The target was uteroglobin, from Simiiformes: MFMHPGASAEICPSFLEVIKTLFMGTPSNYEAAMEPFSPDQDMSEAGAQLKMMVDTLPQKARDSIMKLLEKIIKSSLCN

The starting antibody Fv, numbered sequentially along each chain: VH: QVQLVQSGAEVKKPGASVKVSCKASGYTFTYSFIHWVRQAPGQGLEYMGWIIDDSGRTNYAQKFQGRVTMTRDTSISTVYMEVRRLRSDDTAVYYCATDYYGNIVWGQGTLVTVSS VL: DIVMTQSPSSLSASVGDRVTITCRASQNVYKYLHWYQHEPGKAPKLLIYAANNRAGGVTSRFSGSGSGTDFTLTISTLQPEDFATYYCLQIYRYPYTFGGGTKVDIK

Co-folded model of the target and the binder:
Amino acid sequence: MFMHPGASAEICPSFLEVIKTLFMGTPSNYEAAMEPFSPDQDMSEAGAQLKMMVDTLPQKARDSIMKLLEKIIKSSLCN
Amino acid sequence: QVQLVQSGAEVKKPGASVKVSCKASGYTFTYSFIHWVRQAPGQGLEYMGWIIDDSGRTNYAQKFQGRVTMTRDTSISTVYMEVRRLRSDDTAVYYCATDYYGNIVWGQGTLVTVSS
Amino acid sequence: DIVMTQSPSSLSASVGDRVTITCRASQNVYKYLHWYQHEPGKAPKLLIYAANNRAGGVTSRFSGSGSGTDFTLTISTLQPEDFATYYCLQIYRYPYTFGGGTKVDIK
Repeated sequence: MFMHPGASAEICPSFLEVIKTLFMGTPSNYEAAMEPFSPDQDMSEAGAQLKMMVDTLPQKARDSIMKLLEKIIKSSLCN
Repeated sequence: QVQLVQSGAEVKKPGASVKVSCKASGYTFTYSFIHWVRQAPGQGLEYMGWIIDDSGRTNYAQKFQGRVTMTRDTSISTVYMEVRRLRSDDTAVYYCATDYYGNIVWGQGTLVTVSS
Repeated sequence: DIVMTQSPSSLSASVGDRVTITCRASQNVYKYLHWYQHEPGKAPKLLIYAANNRAGGVTSRFSGSGSGTDFTLTISTLQPEDFATYYCLQIYRYPYTFGGGTKVDIK
């Protein structure tokens, strides 16, 4: 998979993994994606609560948010 | 569409190693978990662990710690799973699988036979 | 590790029967449970994801229910092609763990 160089170079890959797992992953995927950022206990608990709330969203809504993320990454406003 | 294609069947002797490949295509993003699962003859499905295809970070189920190594080559979108010091009870069909946008896609499976 | 206890381990049923398979988790897995159909020599096929959602292309005679620790897969009208082994899988905590499987034999 190849993204245009400017967008890929400017966006933290580890942050994209956090966002991807938040909407499309399991709770364990999300925890694993967060691990490199060394969250403290309050951050981890807040993240877990957010993940569970996101998982109550319909699949269509989660799919749509991920499509929006792709548009944002490619936007001239972010490049 | 995400597709996973695995390497072909292997026959090994006890004490040897085997390395199974899993090539992915159809990704929009490359930051996916690739999971490995096996099934021995007459047994149920057994989870082995995961690798993140882009970063190479891994996590292994306790049973496989120390004998299993997962690696990747991002230039060809391929992950590898290696089992060392093979025993006869490692005879199984080995599967890779990915979590892609809430759908799980499985490879076709690779039979590894360990026999004297 | 979260232990998934699946029952029955096997069953025999006739075409047209309603089949019920259960899975119990040793701790709360919320709705993070999948159901798979598996035929030897083939990759597992996802039937139900997140406890009660049918995967794409899966016929409506398959349904899932439950949350927390108790989950059920139902086949409303068993067909000849449903002869397979069925597995639950919890995806809440690593390591992910499968149930022991339920082999469905057609009488």

The site was mostly helical. The heavy chain lay against target E17, T21, M24, A32 and the patch around M66 and I73. The light chain covered the target's T26–N29 stretch and reached E31, M52 and D55. Every structure and binding outcome here came from computation, and none was measured.

The first mutant, heavy-chain F33D with light-chain Y94L, was predicted to bind far worse than the starting design. Heavy-chain F33 had rested on target T21, N29 and A32, while light-chain Y94 had hydrogen-bonded to target S28 and N29. No reliable pose emerged. Burying a carboxylate in place of a ring was probably costly, though either mutation could have contributed.

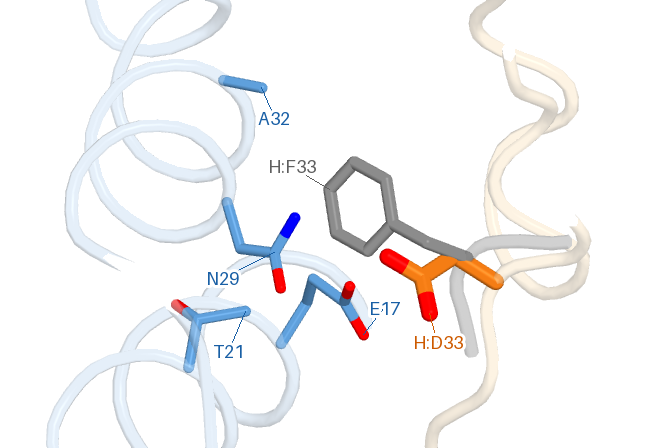
Heavy-chain F33D laid onto the earlier pose near target E17, T21, N29 and A32, with the old side chain gray, the new one orange and target residues blue. Only one of the repeated predictions is pictured each time, with dashes for its possible hydrogen bonds; some don't hold up in repeat predictions, and the text doesn't count them.

Heavy-chain I104L with light-chain R93K was predicted to bind far more tightly, and became the current lead. The lysine kept the salt bridge to target E31, and neither residue at heavy-chain 104 made steady contact. Elsewhere, heavy-chain D99 gained a hydrogen bond to target N29 and heavy-chain Y101 reached target F23. The benefit may have been indirect, through a better-seated CDR-H3 loop.

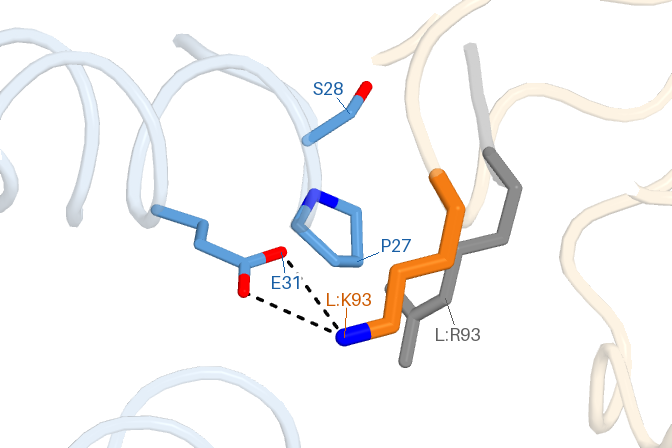
Light-chain R93K beside target P27, S28 and E31.

Heavy-chain Y31L with light-chain Y32R gave a mutant predicted to bind far more weakly than the current lead. The leucine left target E17 and only grazed K20. The arginine replaced a hydrogen bond to target D55 with a salt bridge, but lost the packing on M52, and the bridge to target E31 also disappeared. A complementary charge apparently could not offset the loss of two aromatic surfaces.

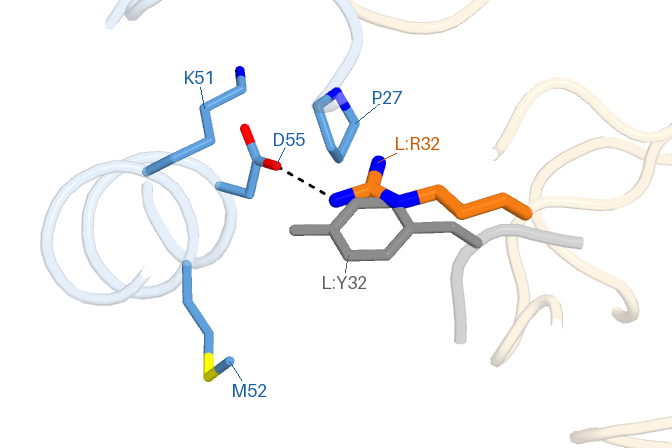
Light-chain Y32R with target P27, K51, M52 and D55.

For heavy-chain F29Y/I52K, the prediction was worse binding. Heavy-chain F29 had nestled among target K20, M66, E70 and I73, whereas the tyrosine lay on M24 instead. The lysine added a salt bridge to target E17, but heavy-chain S32 lost its hydrogen bond to target K20. The extra hydroxyl may have been a poor fit for the largely greasy patch.

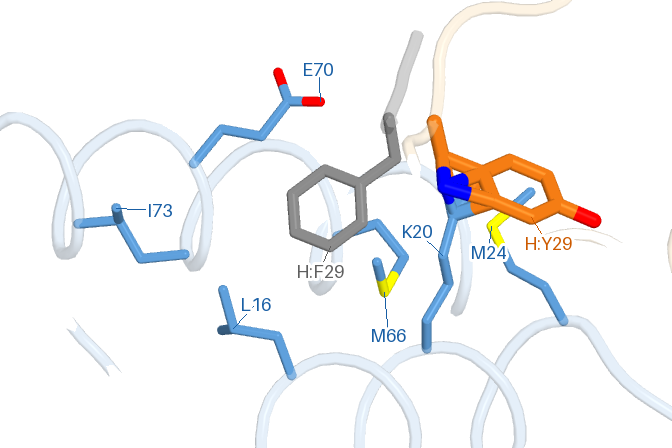
Heavy-chain F29Y among target K20, M24, M66, E70 and I73.

Light-chain Y32N/Y94T was predicted to bind more weakly. The asparagine only brushed target P27, giving up M52 and D55, and the threonine made none of the old contacts with target S28, N29 and A32. Both replacements were polar, but presumably too short to span the same gaps.

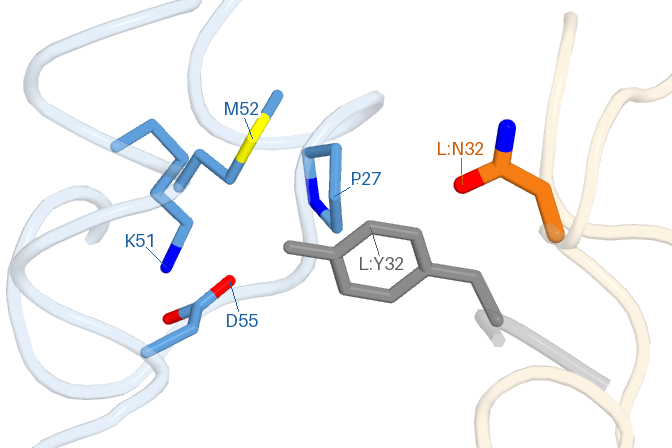
Light-chain Y32N facing target P27, K51, M52 and D55.

Heavy-chain G102Y with light-chain K93R was predicted to bind worse. The glycine had lightly touched target M24, G25 and T26, while the tyrosine hydrogen-bonded to D55. The restored arginine still paired with target E31. However, heavy-chain D99 and Y101 lost their packing on target N29 and F23, respectively, suggesting that the new bond came at the expense of the loop's fit.

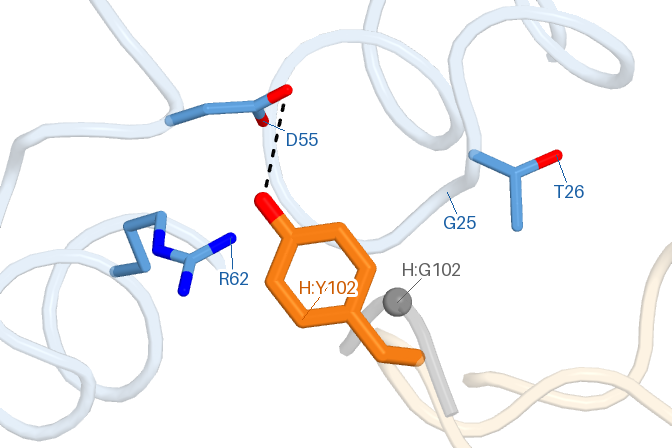
Heavy-chain G102Y near target G25, T26, D55 and R62.

Heavy-chain T30A/S32N was predicted to bind better and took over as the current lead. The alanine just reached target K20, where the threonine had made no steady contact, and the asparagine preserved serine's hydrogen bond to the same lysine. Heavy-chain F29 lost its contact with target E70. These small shifts did not clearly explain the gain.

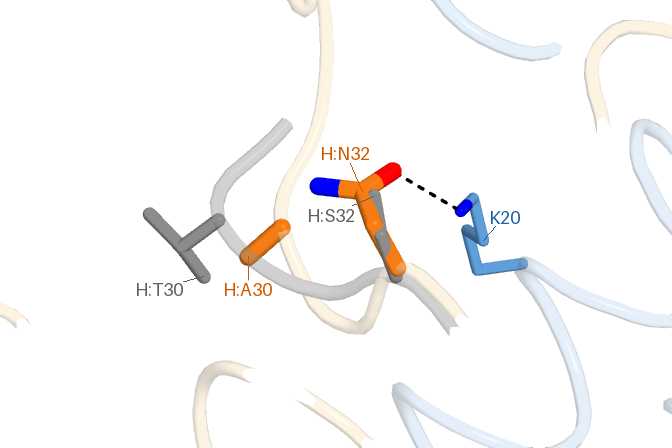
Heavy-chain T30A/S32N around target K20.

With heavy-chain F33L and light-chain Y92K, the mutant was predicted to bind far worse. It had no dependable pose. The mutations removed one ring from target T21, N29 and A32 and another from P27, where light-chain Y92 had also bonded through its backbone to target S28. Flat rings often pack well on proline, so both losses plausibly mattered.

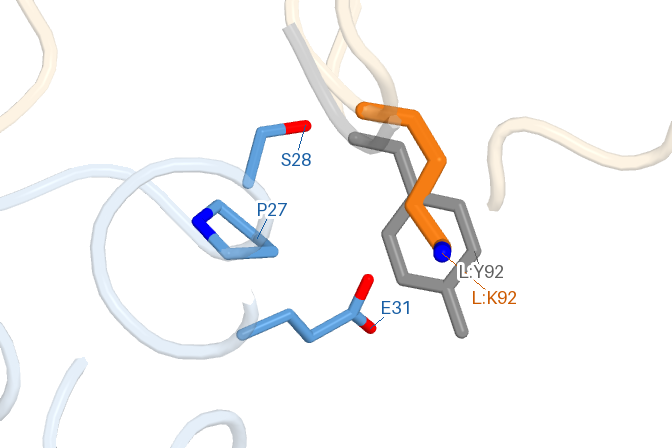
Light-chain Y92K beside target P27, S28 and E31.

Heavy-chain Y101K with light-chain Y96D was predicted to bind more weakly. Heavy-chain Y101 had spanned target M24, Q59, R62 and D63, but the lysine only skimmed Q59. The aspartate traded hydrogen bonds to target T26 and N29 for one to S28. The pose shifted, and heavy-chain F29 came away from target K20 and M66, as though the tyrosines had helped to orient the whole Fv.

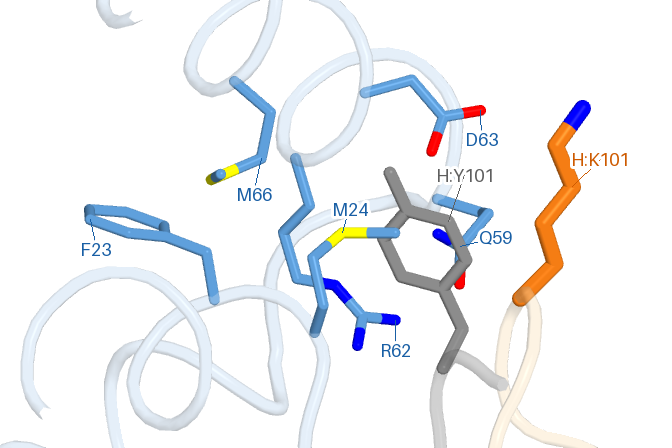
Heavy-chain Y101K with target M24, Q59, R62 and D63.

Heavy-chain F33L/R57H was predicted to bind far worse. Heavy-chain R57 had formed a salt bridge with target E17 and a hydrogen bond to the backbone of A32, a double role that a shorter, mostly neutral histidine would struggle to fill. The pose was again unreliable, as in each mutant lacking heavy-chain F33. That implicated the ring, although it was never replaced alone.

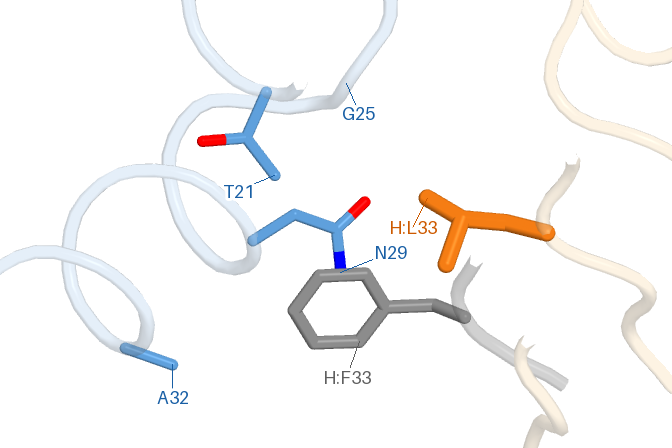
Heavy-chain F33L near target T21, G25, N29 and A32.

Heavy-chain A30N with light-chain Y94A was predicted to bind about as well as the current lead, which was retained. Both new residues made hydrogen bonds through their backbones, the asparagine to target K20 and the alanine to target S28. The tyrosine's contacts with target N29 and A32 vanished, as did several neighboring bonds to S28. Its ring thus seemed dispensable, unless the other mutation compensated.

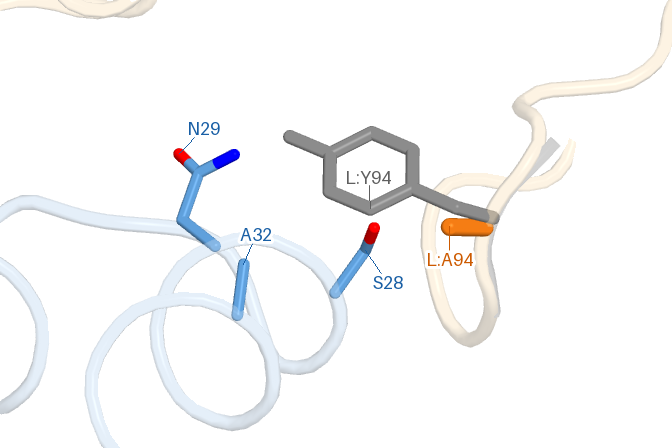
Light-chain Y94A beside target S28, N29 and A32.

Heavy-chain W50Y/N103I was predicted to bind more tightly, making it the current lead. The smaller ring touched target A32 only lightly, and heavy-chain 103 had no steady contact before or after. The backbone of heavy-chain A30 gained a hydrogen bond to target K20, while bonding to target S28 was reshuffled, with light-chain Y94 gaining one bond and its neighbors losing some. Any benefit was probably indirect.

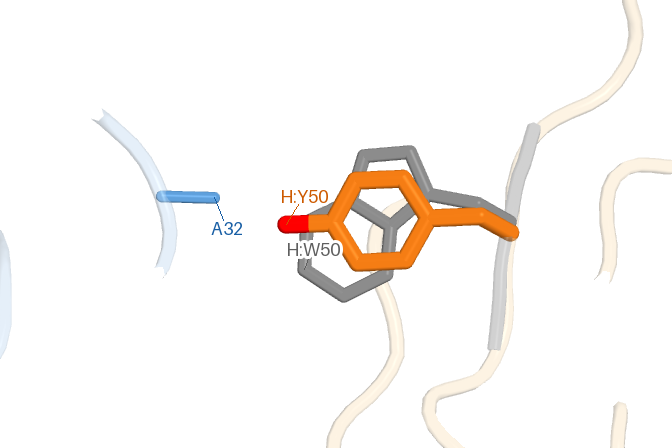
Heavy-chain W50Y next to target A32.

Light-chain I91L/Y94P was predicted to bind far more weakly, and no credible pose was found. Light-chain I91 had sat on target T26, and the backbone of light-chain Y94 had bonded to target S28. Proline lacks an amide hydrogen and restricts the backbone, so it may have disrupted a loop that had accommodated alanine. The leucine's share was unclear.

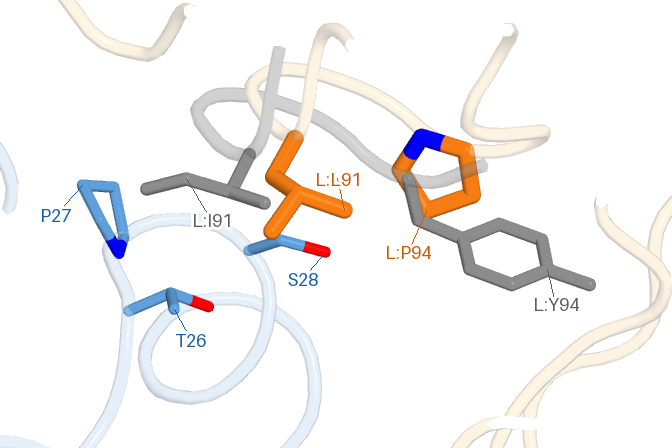
Light-chain I91L/Y94P laid onto the earlier pose by target T26, P27 and S28.

Pairing heavy-chain Y101K with light-chain Y96A gave a mutant predicted to bind far worse. This time the lysine formed a salt bridge with target D63, but the tyrosine's packing on F23 and R62 and its backbone bond to M24 were gone. The alanine could not hydrogen-bond to target T26 and N29 as the tyrosine had. One ion pair seemed a poor substitute for that network.

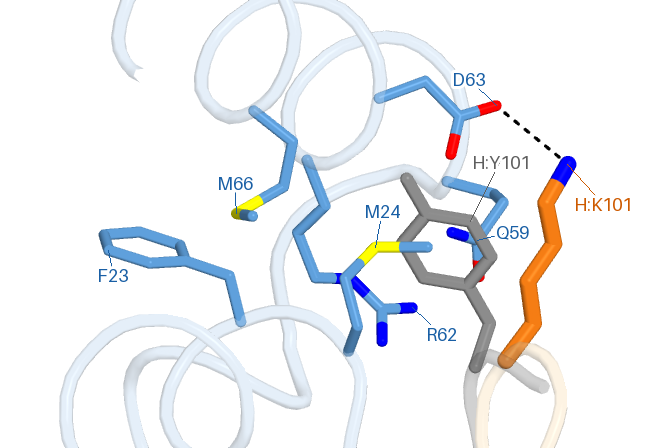
Heavy-chain Y101K among target F23, M24, Q59, R62 and D63.

Heavy-chain G102P with light-chain Y92R was predicted to bind worse. The arginine stayed on target P27 and added a salt bridge to E31. The proline, however, sat by target Q59 and R62, away from the glycine's former neighbors, and heavy-chain Y101 slipped off target F23 and M24. The loop may have needed glycine's small size or flexibility.

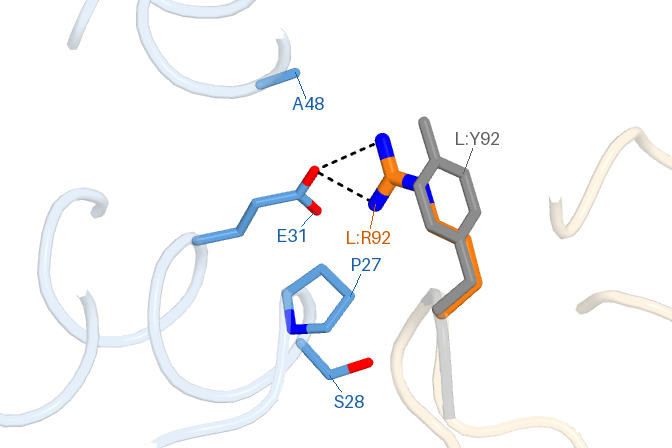
Light-chain Y92R with target P27, S28 and E31.

Heavy-chain F29L/G102K was predicted to bind far more weakly. The leucine made only glancing contact with target M66 and E70, where phenylalanine had packed against K20, M66 and I73. The lysine lay on target Q59, and heavy-chain A30 and Y31 lost their backbone bonds to target K20. Hydrophobicity alone appeared insufficient at heavy-chain 29, though replacing the glycine may also have hurt.

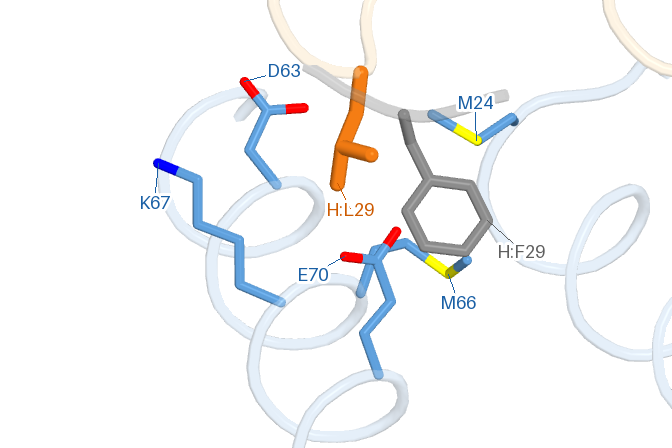
Heavy-chain F29L near target M66, K67 and E70, with the old binder laid onto the new pose.

Heavy-chain Y101R with light-chain Y32H was predicted to bind far worse. The arginine paired with target D63 but gave up F23, M24 and R62. The histidine stayed on target P27 without reaching M52 or D55. Each tyrosine had combined broad packing with hydrogen bonding to an aspartate, and neither replacement matched that.

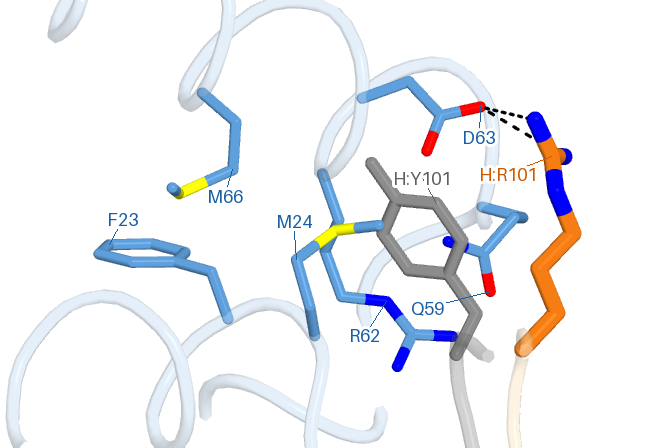
Heavy-chain Y101R facing target F23, M24, Q59, R62 and D63.

The best design overall therefore carried heavy-chain T30A/S32N/W50Y/N103I/I104L and light-chain R93K. It had a confidently modelled interface and was predicted to bind far more tightly than the start.

Its sequence was: VH: QVQLVQSGAEVKKPGASVKVSCKASGYTFAYNFIHWVRQAPGQGLEYMGYIIDDSGRTNYAQKFQGRVTMTRDTSISTVYMEVRRLRSDDTAVYYCATDYYGILVWGQGTLVTVSS VL: DIVMTQSPSSLSASVGDRVTITCRASQNVYKYLHWYQHEPGKAPKLLIYAANNRAGGVTSRFSGSGSGTDFTLTISTLQPEDFATYYCLQIYKYPYTFGGGTKVDIK

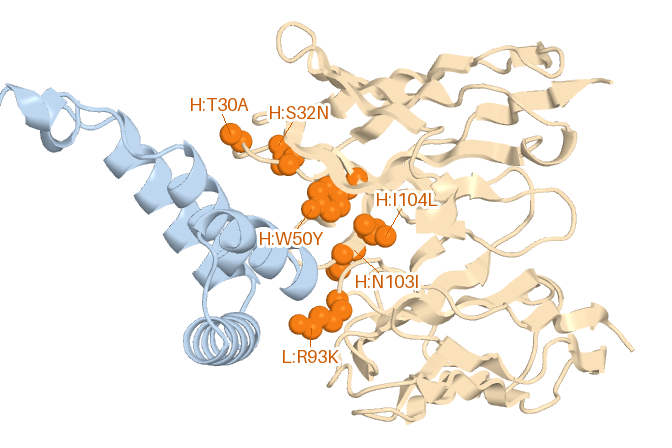
The final complex, with the target pale blue, the binder pale orange and side chains that differ from the start as orange spheres.

Because mutations came in pairs, preferences at single positions remained inferences. The predictions favored phenylalanine at heavy-chain 29, against target M66 and I73, and at heavy-chain 33, against target T21, N29 and A32. They favored tyrosine where packing and hydrogen bonding were needed together: heavy-chain 101 at target M24 and D63, light-chain 32 at target P27, M52 and D55, and light-chain 96 at target T26 and N29. Tyrosines at heavy-chain 31 and light-chain 92 added further packing.

Around those rings, the predictions favored hydrogen bonds from heavy-chain 30–32 to target K20 and from the CDR-L3 backbone to target S28, along with heavy-chain R57 at target E17 and light-chain K93 at target E31. They disfavored trading an interface ring for a charge, even when a salt bridge formed, replacing heavy-chain G102, or putting proline at light-chain 94. The predicted gains came from mutations at lightly contacting or non-contacting positions, or ones that preserved an existing bond, with the main aromatic contacts left in place.